# Design review: a minibinder for the SseB protein N-terminal domain-containing protein

The target was the SseB protein N-terminal domain-containing protein from Curtobacterium.

Target sequence: MSVATARIVGLDTAGIRRTRAEADGTTDRLPHVVPVAPDLGVVLADDSGALLTEPALRELGWTDDDVVRAAVEVAQQQADGDVAVVRPGTVVVQDPDLAVLLVAAPSSLQGIDLEGAPVLFPVAPTTFILTGADDATGLQTAAGLAAQILADEDGGVLSGPPVVLGSDGWQPFRHDGVDADLRTIRALWTSTAANLQQEALQAVLERRGEDVHVAPVSVARLDDGDAAFAYSAWTEDVETIVAAVDTVVLVTLDGQTLPMPFSRLRELVPGNVDELAVRPVRYRLHGYPDVEGLRAQL

Starting binder sequence: MKKLLKSEYLVIKAHVNFLVDVTSEAGWSDERITDALDQLVADTIGFYGKTETVTVTVTDADGKEFTAVYRA

The predicted pose of the binder on its target:
Amino acid sequence: MSVATARIVGLDTAGIRRTRAEADGTTDRLPHVVPVAPDLGVVLADDSGALLTEPALRELGWTDDDVVRAAVEVAQQQADGDVAVVRPGTVVVQDPDLAVLLVAAPSSLQGIDLEGAPVLFPVAPTTFILTGADDATGLQTAAGLAAQILADEDGGVLSGPPVVLGSDGWQPFRHDGVDADLRTIRALWTSTAANLQQEALQAVLERRGEDVHVAPVSVARLDDGDAAFAYSAWTEDVETIVAAVDTVVLVTLDGQTLPMPFSRLRELVPGNVDELAVRPVRYRLHGYPDVEGLRAQL
Amino acid sequence: MKKLLKSEYLVIKAHVNFLVDVTSEAGWSDERITDALDQLVADTIGFYGKTETVTVTVTDADGKEFTAVYRA
């Protein structure tokens, strides 16, 4: 066995693939994905283009560190180094081998002149938008472009949320100057990933005999300057599996509604919310609360 | 023929109600609201993988009715 290529994959996308494989009973064929950043991992492929599985790597005695080392090594041999310049200090990395180096070995990259710490928007396999944390115009350009791609995307997305390079590696990025765009990116990614997950997750839970509903996600934005927001409904008497949405709409059997920020719902009824071990993350909502009691606490 | 479950219909109606409330409060025109509702219903039915023609009617806080239609 020889490693021919390495690629960056989204961890939520890998989670959806795992859920689909669980629904089909084919988890022994899943590629082994090694996390290298908050929402990103790396996979290896052999000469035939087949992705290396966990059993195959275990048979070789390879650790996750070995996988990352091999990924960097093969990417160094193949990377082109070319980037598309959007503006001074803001580039799009289109080379998937260079993307592996950027994500898995960022200390080895020195040739890109950025204002402040590197900020990466890993939107699609050939669209890693890179700018500097101190570059306000670069951030506005990158965040706007990322949000547009996610809003228009028919497929091929990798991950939405940006990361910043800190002393301990890639970390989640926050910035007040582009906060509306960052929240829009999060809402759009949450909706896209959760809705791709929905059918398979529903099938897995039904196979386990669970009487639950995997909720779809909707996104809205009211004005051009506003952040988009994601929301789902929790209907009375239905245990409901929601994504990490901004708003949960509680719905009574007679059709009355109470929209609640999801963070507030978790504060008020924490015993009714369980996090599931899946990616993208889901929460089980159970023990439907007294809606009028909750309304009085808002 | 794949028909919506009652619970799925309630979810669609909840999404429609919420969108009407927030867009009406934001001052959207009736035409803009209706266009958004039609898209919302189509998307949500698509997520459920159903082929049923669905009509959803909701009322805003002022008593105005909005109707969204998905045609299979």

All structures and binding changes described here were predicted by computation, and none was observed experimentally.

## L10H

What L10H did, basically, was sharply reduce predicted binding. In the binder's first helix, L10 had only grazed target T235, yet with histidine there the binder could not be placed reliably. The site may prefer a nonpolar side chain, though so light a contact hardly explained the size of the loss. The starting design remained the template, the best design so far and the basis for the next candidate.

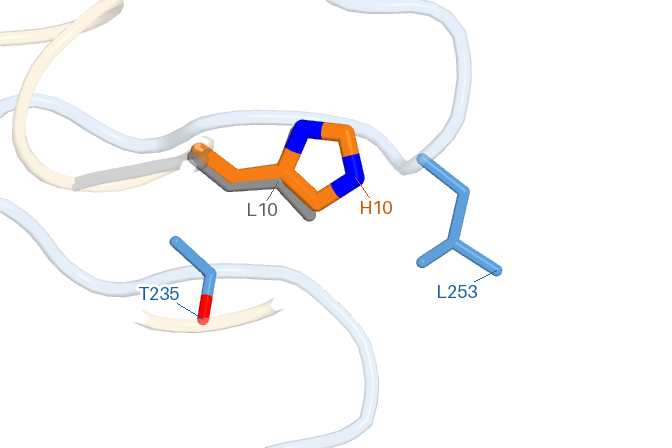
L10H laid onto the template's pose near target T235 and L253, with the old side chain gray, the new one orange and target residues blue. In every panel, a dashed line is a polar contact in that particular model; only those that persist from model to model count as bonds in the text.

## L40E

With L40E swapped in, the candidate ended up a stronger predicted binder. In the binder's second helix, leucine had only brushed target S218 and Y231, whereas glutamate hydrogen-bonded to both. Their hydroxyl groups probably suited a carboxylate better than a hydrocarbon. Packing also appeared along the first helix, where binder L10, V11 and A14 met target L253, A233 and V249, respectively. This candidate became the template.

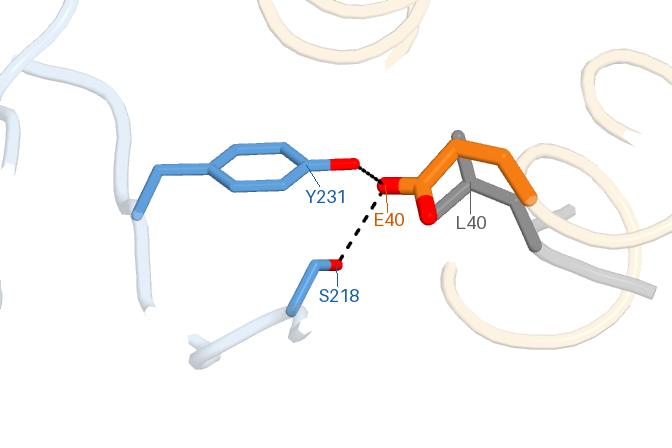
L40E with target S218 and Y231.

## T44L

T44L, within the binder's second helix, favored modelled binding to the target. Threonine had made only glancing contact with target P216 and S218, while leucine settled against P216. The longer, nonpolar side chain presumably covered the proline ring more fully. The substitution joined L40E in the template.

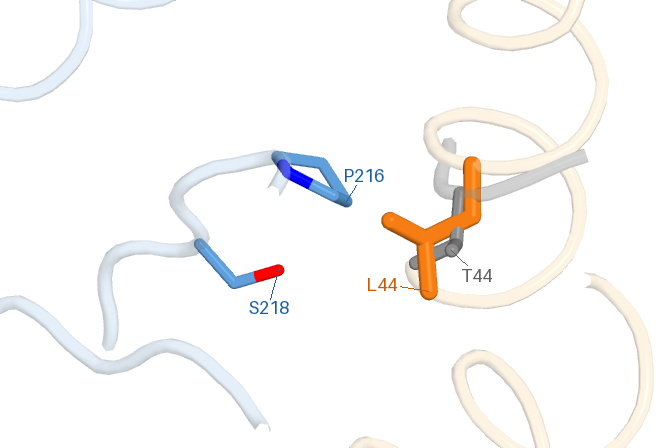
T44L beside target P216 and S218.

## W28E

After W28E, the binder showed a large loss in predicted affinity relative to the template. From the binder's loop, W28 had rested against target L222 and hydrogen-bonded to its backbone. Glutamate kept no lasting contact with the target, probably because a charged group was a poor replacement for a broad ring lying against leucine. The template kept W28.

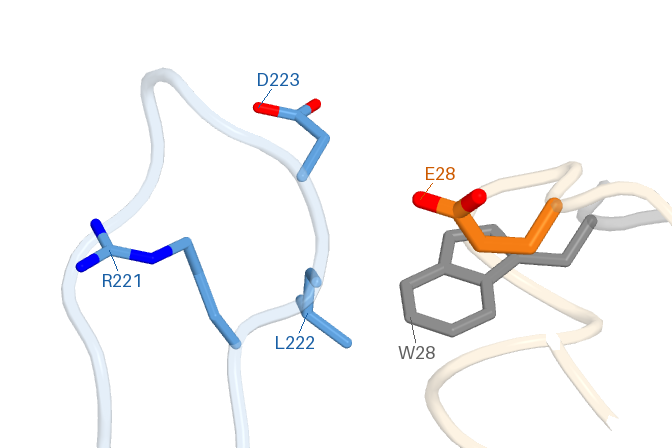
W28E with target R221, L222 and D223.

## F18Y

From what the model said, F18Y likely had little effect on binding. In the binder's first helix, F18 lay against a largely hydrophobic patch on the target's strands, formed by F229, Y231, T247, V249 and P259. Tyrosine preserved that packing and added a hydrogen bond to target T247. The bond may only have repaid the cost of stripping water from the new hydroxyl. F18 was retained.

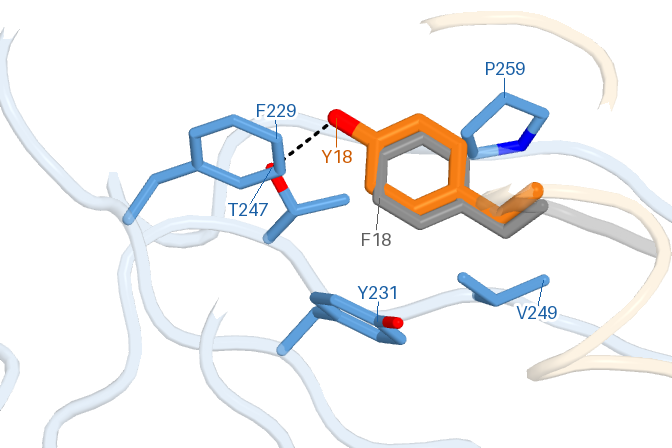
F18Y among target F229, Y231, T247, V249 and P259.

## E40N

In essence, E40N cut predicted binding severely. Binder E40 had hydrogen-bonded to target S218 and Y231, and the asparagine candidate had no dependable bound arrangement. A shorter, neutral side chain may have failed to reach both hydroxyls. Since leucine had been tolerated without those bonds, leaving a polar amide unpaired may have added a cost of its own. E40 stayed in the template.

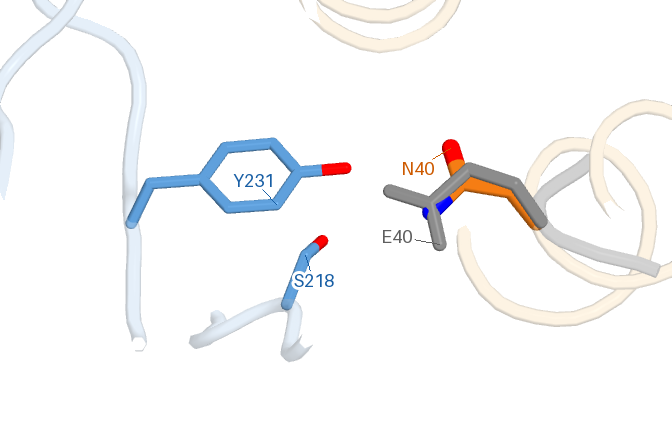
E40N with target S218 and Y231.

## H15V

Swapping in H15V left a far weaker predicted binder. From the binder's first helix, H15 had hydrogen-bonded to target S218 and lain against target Y231 and S232. With valine, the model could not settle on how the proteins met. Valine is short and has no polar side-chain atoms, so it probably replaced neither the bond nor the ring's packing. The template was unchanged.

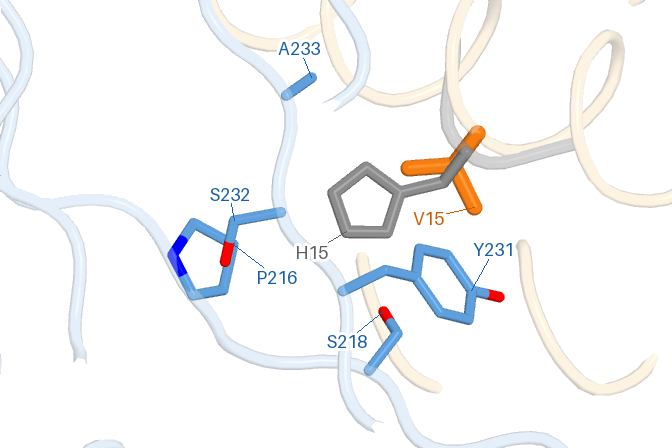
H15V with target P216, S218, Y231, S232 and A233.

## N17Q

N17Q, within the first helix of the binder, was predicted to favor binding. Asparagine had hydrogen-bonded to target T257, and glutamine packed against that residue instead. The exchange did not obviously account for the gain. Glutamine's extra methylene may have fitted the gap more comfortably, and it generally suits helices better than asparagine does. N17Q was carried forward with L40E and T44L.

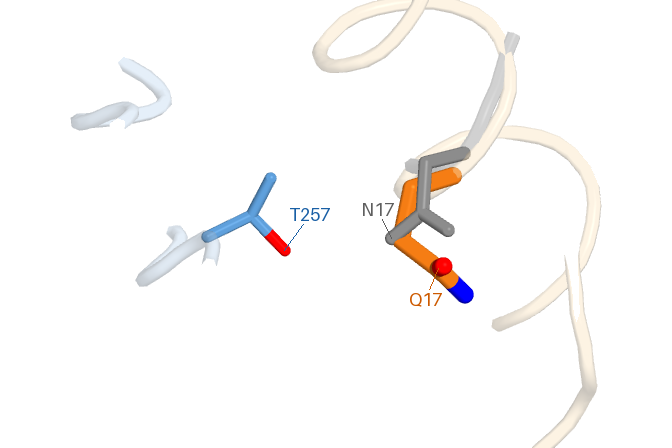
N17Q beside target T257.

## K13E

After K13E, computed affinity fell far below the template's. K13, in the binder's first helix, had leaned on target G255, while the glutamate candidate could not be positioned with confidence. Lysine had formed no salt bridge, so the contacts left the severity unexplained. One possibility was that reversing the charge brought repulsion from a target that is acidic overall. K13 was kept.

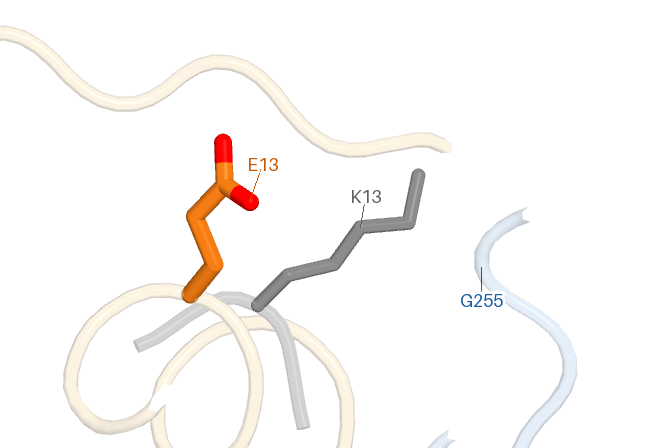
K13E near target G255.

## F47V

According to the model, F47V likely left binding about the same. In the binder's second helix, F47 had contacted target Q198 and P216, and valine kept both while also meeting target N195. Elsewhere, binder H15 gained packing with target S232, while binder L10 and F18 lost it with target L253 and T247, respectively. An aromatic ring seemed dispensable here, but with no clear gain the template kept F47.

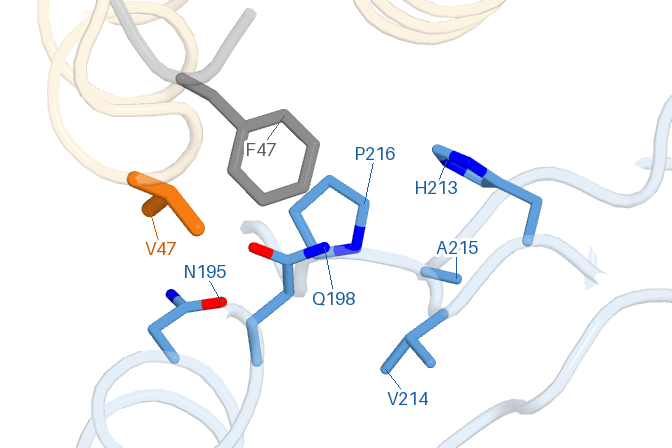
F47V with target N195, Q198 and H213 through P216.

## R32Y

What R32Y did, basically, was leave predicted binding as it was. R32, in the binder's second helix, had only skimmed target L222, and tyrosine found no consistent partner. The position appeared too peripheral for either side chain to matter much. The substitution was not adopted.

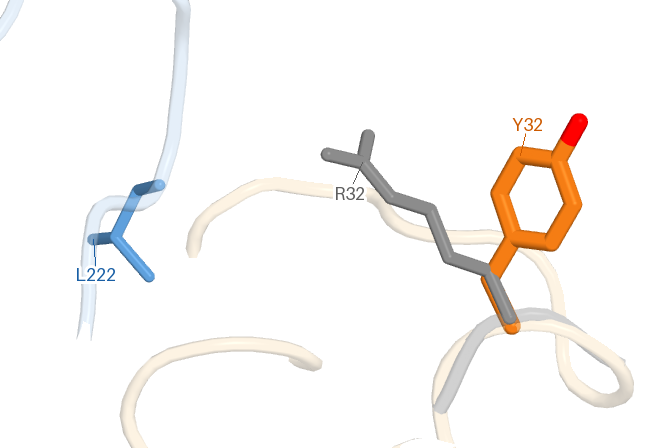
R32Y with target L222.

## L19Y

With L19Y in place, the candidate ended up a much weaker binder in the model. In the binder's first helix, L19 had made faint contact with target A220 and Y231, and tyrosine yielded no trustworthy complex. Faint contact need not mean spare room: the larger, rigid ring may have crowded the interface or disturbed packing between the binder's own helices. L19 stayed.

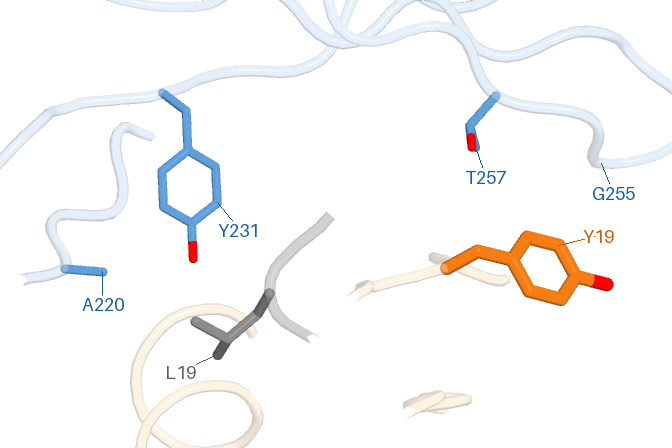
L19Y laid onto the template's pose, with target A220, Y231, G255 and T257.

## S7A

S7A, within the binder's first helix, strongly disfavored computed binding. Serine and alanine both lightly touched target T235 and V238, and the only other change was new packing of binder V22 against target F229. These contacts did not explain the loss. The template retained S7.

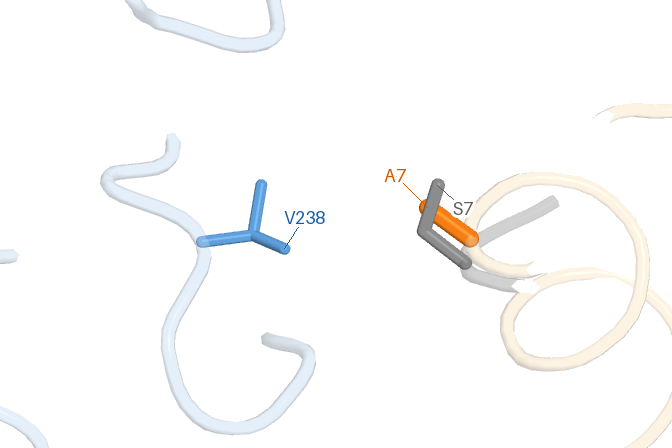
S7A near target V238.

## W28F

After W28F, the binder showed rough parity with the template in predicted affinity. Phenylalanine in the binder's loop still lay against target L222 but lost the backbone hydrogen bond. Binder L19 gained packing with target A220, and binder R32 formed a salt bridge with target D223, while binder F18 and A26 lost packing with target F229 and L222, respectively. Taken with W28E, this suggested that covering target L222 mattered more than the hydrogen bond, although the new contacts may have compensated. W28 was kept.

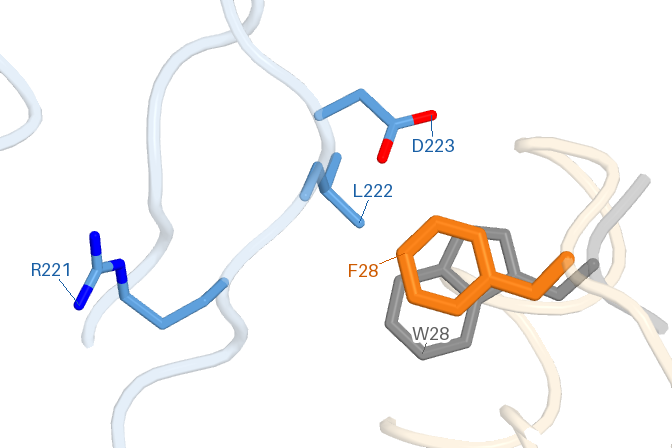
W28F with target R221, L222 and D223.

## N17Q, L40E and T44L together

The best design overall carried N17Q, L40E and T44L. Its predicted binding was far better than the starting design's, and its interface was modelled with confidence.

Final binder sequence: MKKLLKSEYLVIKAHVQFLVDVTSEAGWSDERITDALDQEVADLIGFYGKTETVTVTVTDADGKEFTAVYRA

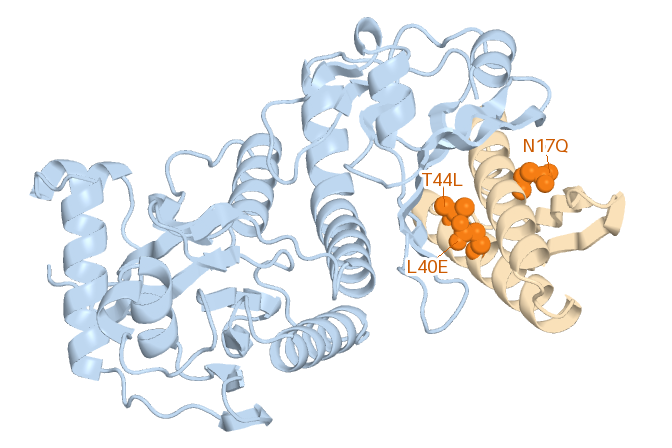
The whole final complex, with the target pale blue, the binder pale orange and the N17Q, L40E and T44L side chains as orange spheres.

## What the predictions favored for this target

The predictions favored nonpolar packing around a polar site at target S218 and Y231. That site was best served by binder H15 and E40, with glutamate outperforming both leucine and asparagine. On the neighboring target strands, phenylalanine or tyrosine served at binder position 18, and glutamine was preferred at 17. Binder L10, V11 and A14 extended the nonpolar face.

Two target loops offered further support. Target P216 favored leucine over threonine at binder position 44 and accepted phenylalanine or valine at 47, while binder Y48 hydrogen-bonded to nearby target H213. Target L222 was suited by an aromatic ring at binder position 28, accompanied by V22 and A26. Binder V11, A14, V22, A26 and Y48 were never varied, so their roles rested on modelled contacts alone.

The predictions argued against histidine at binder position 10, glutamate at 13 or 28, valine at 15, tyrosine at 19, asparagine at 40 and alanine at 7. Light contact did not make a position safe to change, and an added hydrogen bond did not by itself ensure stronger predicted binding.